# A helical minibinder against the strands and loops of a DUF6795 protein

An exposed leucine sits on a strand of the target, a DUF6795 domain-containing protein. With an isoleucine and a valine it forms a nonpolar patch, bordered by arginines and an acidic loop.

Target sequence: MRVFDRLVLFSEVHGTVLMDGEPVKGAELVQKVIWSENENEIPPQSCLTDASGAFWFPAIERRAGLHRLVPSQPVMLQRIVIRYQGVEYIGWRHGKTGWDANTELDGRPIKLVCELNREPGHEGTHYGICEAR

Starting 91-residue minibinder: QREERIEDVERRVERKLELLLEFFGDAGELERVYEQAAEAVATGRVTPEQRADPLFRFLFRFLQRLQRELPPGDLMEALNRARRNFFRRYQ

Predicted structure:
Amino acid sequence: MRVFDRLVLFSEVHGTVLMDGEPVKGAELVQKVIWSENENEIPPQSCLTDASGAFWFPAIERRAGLHRLVPSQPVMLQRIVIRYQGVEYIGWRHGKTGWDANTELDGRPIKLVCELNREPGHEGTHYGICEAR
Amino acid sequence: QREERIEDVERRVERKLELLLEFFGDAGELERVYEQAAEAVATGRVTPEQRADPLFRFLFRFLQRLQRELPPGDLMEALNRARRNFFRRYQ
Repeated sequence: MRVFDRLVLFSEVHGTVLMDGEPVKGAELVQKVIWSENENEIPPQSCLTDASGAFWFPAIERRAGLHRLVPSQPVMLQRIVIRYQGVEYIGWRHGKTGWDANTELDGRPIKLVCELNREPGHEGTHYGICEAR
Repeated sequence: QREERIEDVERRVERKLELLLEFFGDAGELERVYEQAAEAVATGRVTPEQRADPLFRFLFRFLQRLQRELPPGDLMEALNRARRNFFRRYQ
């Protein structure tokens, strides 16, 4: 039973971008989420990796408001792409259900290592080149 | 009025399909799951495999909410128009 008027559409993400194991500065990460209940587009967010290859996205939250009157759970489709030197990589693609933070990884915070030379694959419930740590 | 409501729902579905195609990149798979979700809304029957599929769950939930805006026949008309208009580009 949920008693709070908050919906986490995409949990907070910390990560690192590597190429052949070395940190990549200046890679662009673009985060997007679509929400089954919202007809309007949620704007994408972006950031650049720092000298250690690190990146961070704050959680994307929305108030449930009157839309929470229906007991069915929302579905959020999540994507992070990485752009570097004219190449685009799928980092993270996931279907989040549930309103609480960190349900993507069953309660663990999202901490990613994204090796650009890795082939994308499935790691548990998400797809892409990023591995959850 | 009735026609305007059908057209409004049709366009909203088409916008959602465009966003989903951007995420998945496979128009054939999207059309297949869309048809399954539309059928499930009409019949009320969802298989365990469908319930586990995030794309199906997203579409089913979205289309299910539209039932509140149109009678069942009009909703199916809007959904059929959206399917035809959106996916013909990928045949």

The target's patch comprises I34, V75 and L77, its bordering arginines are R79 and R93, and its acidic loop carries E37, E39 and E41. The binder meets them with helices 1 and 4. All structures and binding outcomes here come from computer models, not measurements. Each variant is built on and compared with the reference, the best design so far, and only an improvement is carried forward.

## The paired contact helices

K16E/F58L/F62Y: keep or toss, binding-wise? K16 on helix 1 hydrogen-bonds to the target backbone at W35 and N38. On helix 4, F58 covers the patch and target W35 and S36, while F62 grazes the loop.

Toss; predicted binding worsens. No reliable pose emerges, though a glutamate beside the acidic loop may be repelled.

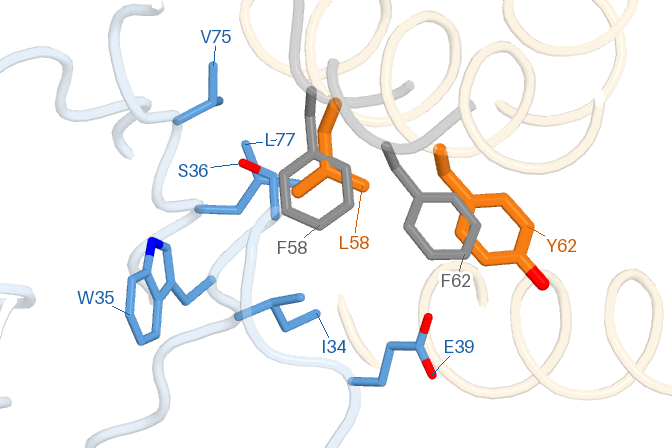
F58L and F62Y, with old side chains gray, new ones orange, and target residues including I34, E39 and L77 blue. Dashes in these pictures mark polar contacts in a single prediction; only those that persist from model to model count as bonds in the text.

If you try K16Y/F23K/F24V, what do you anticipate? K16 holds the loop backbone. Further along helix 1, F23 spans target K32 to I34 and L77 to R79, and F24 touches target L77.

A large predicted decline. The binder's placement becomes uncertain; putting a charge on the patch is one plausible cause.

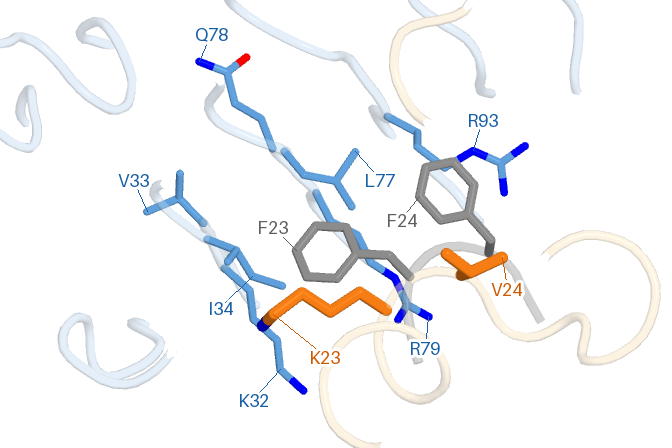
F23K and F24V beside target I34, L77, R79 and R93.

How does L19F/L20P/R68Y rank against the reference? L19 rests against target E41 and L20 against target I34, while R68 on helix 4 has no lasting partner.

Far below it in predicted binding, with no dependable model of the complex. Proline may distort helix 1, but its effect is not isolated.

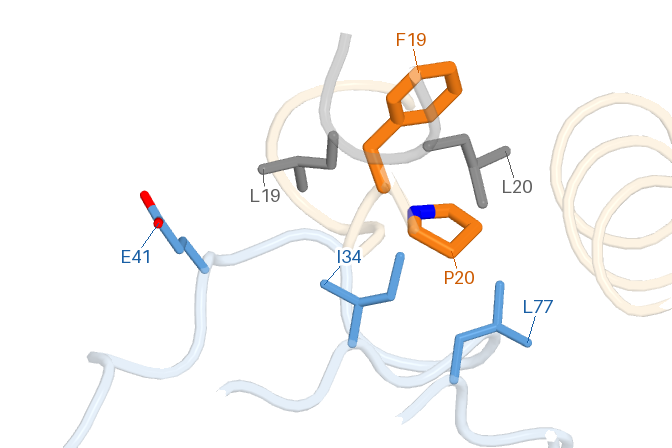
L19F and L20P, laid onto the earlier design's pose, near target I34, E41 and L77.

Is L20H/R57S/F58W an upgrade? L20 and F58 both lie on the patch, and R57 on helix 4 brushes target V75 and T97.

No, it is a large predicted downgrade. The pose is unresolved, but polar histidine or bulky tryptophan could fit the patch poorly.

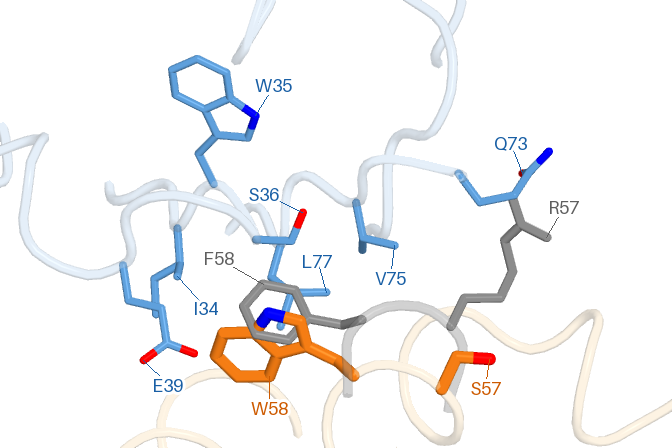
F58W and R57S near target I34, S36, V75 and L77.

## The acidic loop and the strand face

What is the binding outcome of R65Q? R65 on helix 4 forms a salt bridge with target E37.

No meaningful shift is predicted. Glutamine still lies against E37, suggesting that the charge pairing adds little.

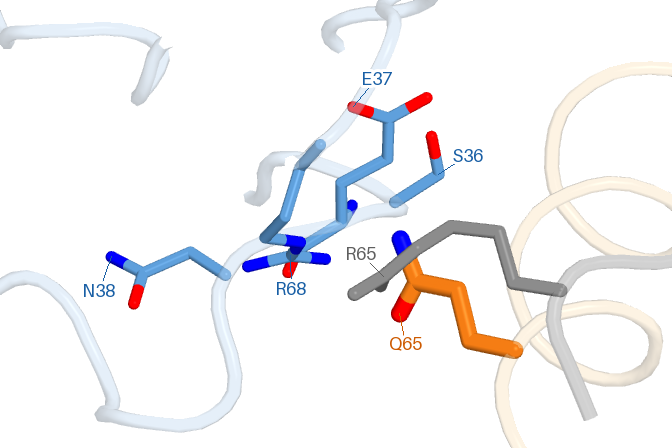
R65Q beside target S36, E37 and N38.

What impact does F23V have on binding strength? The F23 ring reaches across the strands carrying target I34 and L77.

Computed strength is essentially unaffected. Valine touches target I34 and R79, and its backbone hydrogen-bonds to R79, perhaps offsetting the smaller footprint.

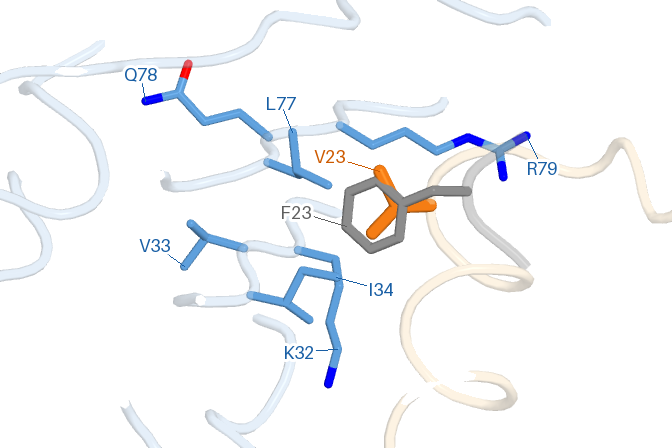
F23V against target K32, I34, L77 and R79.

F24S: keep or toss? F24 leans on target L77.

Either; predicted binding holds steady. Serine makes no persistent contact, so the ring appears dispensable.

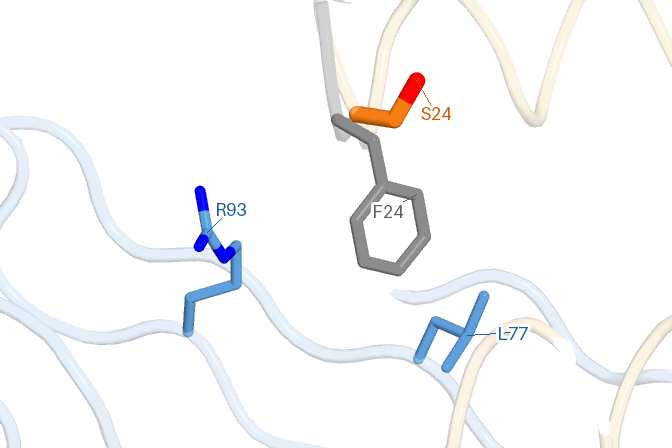
F24S near target L77 and R93.

What would you expect from R61Y? R61 on helix 4 pairs with target E37, touches target S36 and hydrogen-bonds to target S72.

Essentially no predicted change. Tyrosine settles against target Q73 and V75, and binder R65 also loses its salt bridge to E37. The new packing may compensate for the lost charge pairing.

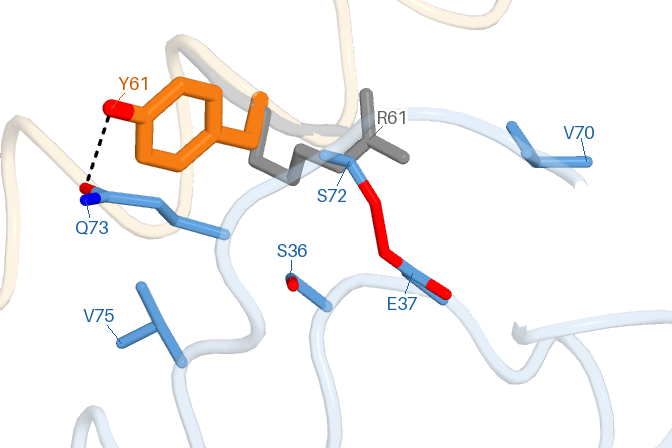
R61Y among target E37, S72, Q73 and V75.

## Along helix 1

Where should E14M rank? Binder E14 makes no sustained contact with the target.

Level with the reference, by prediction. Methionine also stays clear of the target, which probably explains the tie. Elsewhere, R57 gains a hydrogen bond to target Q73, and K16 loses its bond to target W35.

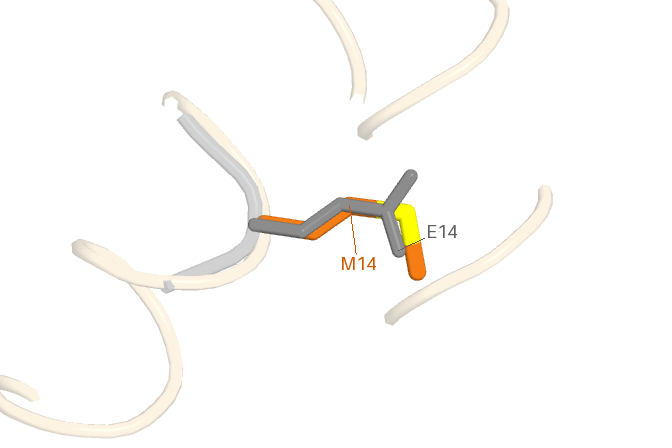
E14M, with no target residue close enough to draw.

Does F24L upgrade binding? The original phenylalanine meets target L77.

No, it is a predicted sideways move. Leucine finds no steady partner, while L20 slips off target I34 and F23 off target K32. The interface seems to tolerate some loosening here.

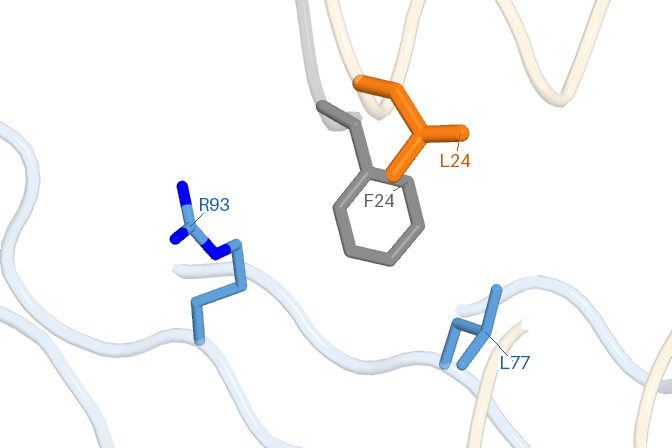
F24L beside target L77 and R93.

What comes of L19V/F24W/R68L? L19 touches target E41, F24 touches target L77, and binder R68 has no regular contact.

No meaningful shift in modelled binding. V19 meets target I34, W24 reaches target L77 and R93, and L68 remains unengaged. K16 loses its bond to target W35, so gains and losses may cancel.

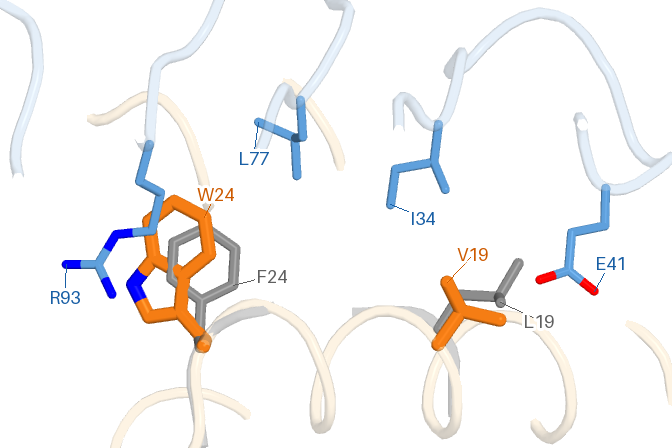
F24W and L19V with target I34, E41, L77 and R93.

How does K16M affect binding strength? In the reference, still the starting design, K16 donates hydrogen bonds to the backbone of target W35 and N38.

Predicted strength increases greatly, and this variant becomes the reference. M16 and binder F62 now both nestle against target E39. Nonpolar contact with the glutamate's carbon stem may help, as may avoiding the cost of stripping water from lysine, though the contacts hardly explain so large a gain.

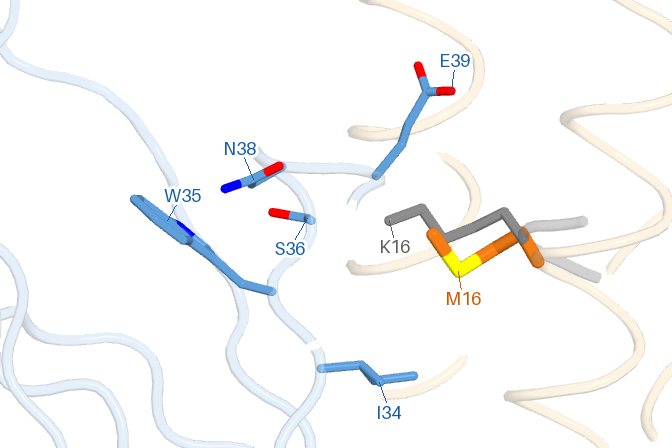
K16M beside target W35, N38 and E39.

F23W: keep or toss? F23 lies over target K32 to I34 and L77 to R79.

Keep; predicted binding improves, and W23 joins M16 in the reference. Tryptophan contacts target L77, Q78 and R93 and hydrogen-bonds to the Q78 backbone. A broad ring that can also donate a hydrogen bond probably suits this spot, outweighing the loss of E22's backbone bond to target R79 and F24's contact with target L77.

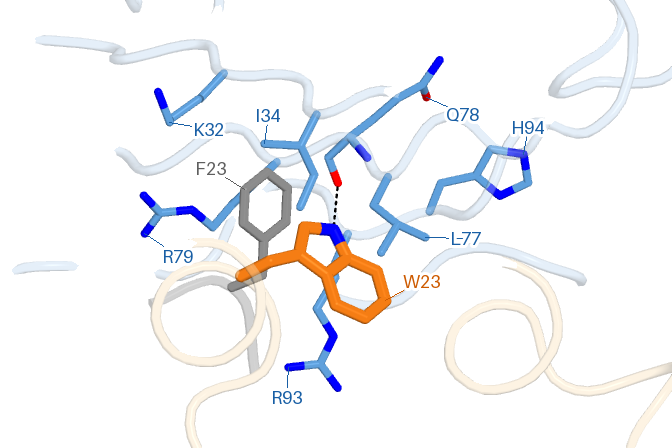
F23W against target L77, Q78, R79 and R93.

## Across the loop and the central patch

If you try E22Q/R61E/F62T, what should happen? E22 on helix 1 touches target K32 and forms a salt bridge with target R79, though it lies near the like-charged target E41. R61 pairs with target E37, and F62 rests on target E39.

A steep predicted decline. Q22 makes a backbone hydrogen bond to target R79, E61 bonds to target S36, and T62 only skims S36. R57 gains contact with target V75, but R12 and M16 stop packing against target E39, and L19 leaves target I34. Lost salt bridges, thinner packing and added negative charge by the acidic loop may all contribute.

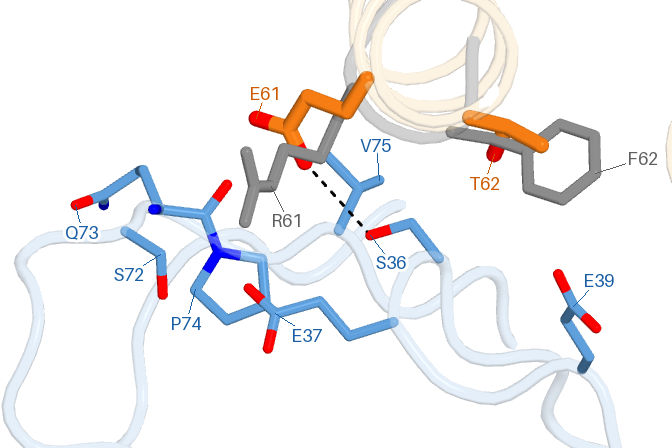
R61E and F62T near target S36, E37 and E39.

How does M16K/F24S/F58V rank? M16 lies against target E39, F24 now only grazes target R93, and F58 covers target I34 to S36, V75 and L77.

Above the reference in predicted binding, so all three replacements carry forward. K16 hydrogen-bonds to the backbone of target N38 and E39, the S24 backbone bonds to target R93, and V58 retains target S36, V75 and L77. E22 gains a salt bridge to target K32 and a backbone bond to target R79, and R57 bonds to the target Q73 backbone, although R12 and L19 lose some packing.

The smaller side chains may let the helices settle into these polar contacts. No replacement can take the credit alone: earlier, F24S was neutral and methionine outranked lysine, so context probably matters.

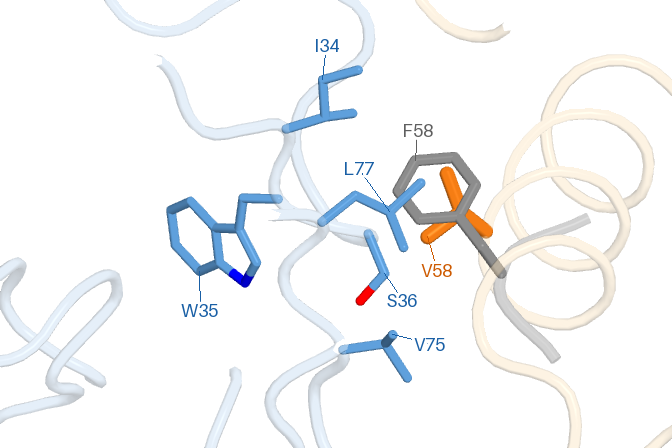
F58V over target I34, S36, V75 and L77.

Is R12K/R15T/V58N an upgrade? On helix 1, R12 forms a salt bridge with target E39, which R15 just brushes. V58 sits on target S36, V75 and L77.

No, it is a large predicted downgrade. K12 and T15 make no steady contact, K16 loses its loop bonds, and F62 leaves E39. N58 keeps valine's neighbours and bonds to the backbone of target I34 and V75, while L19 gains target I34 and R57 a bond to target Q73. These gains apparently cannot repay releasing the loop and placing a polar group on the patch.

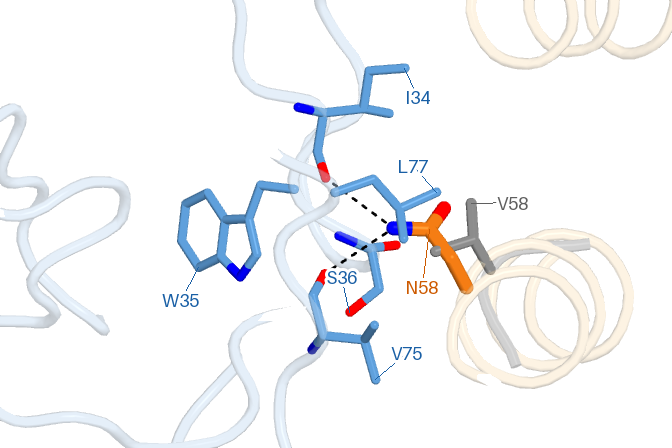
V58N over target I34, S36, V75 and L77.

## The whole interface

Which design ranks best? It is the starting design with F23W/F24S/F58V, lysine having returned at position 16, and it is predicted to bind far better than the start.

Its sequence: QREERIEDVERRVERKLELLLEWSGDAGELERVYEQAAEAVATGRVTPEQRADPLFRVLFRFLQRLQRELPPGDLMEALNRARRNFFRRYQ

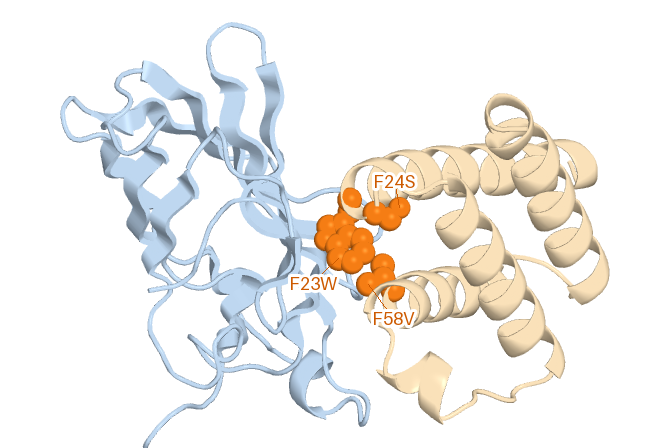
The final complex, target pale blue and binder pale orange, with the F23W, F24S and F58V side chains as orange spheres.

What does this target want from a binder? Over the target's strands, the predictions favor tryptophan at binder position 23, which combines packing with a hydrogen bond to the target backbone. Nonpolar residues at 20 and 58 cover the patch, with valine sufficient at 58 in the best design, and position 24 can be small. Around the edge, that design matches charges: E22 faces target K32 and R79, while R12, R61 and R65 face the acidic loop, although 61 or 65 alone tolerates an uncharged replacement. The loop is also held by F62 and by position 16, through methionine packing or lysine hydrogen bonds, depending on context.

The predictions argue against acidic residues at 16 or 61, proline or histidine at 20, lysine at 23, tryptophan or asparagine at 58, and giving up the R12 salt bridge. Each warning is tentative, because each comes from a variant with several replacements.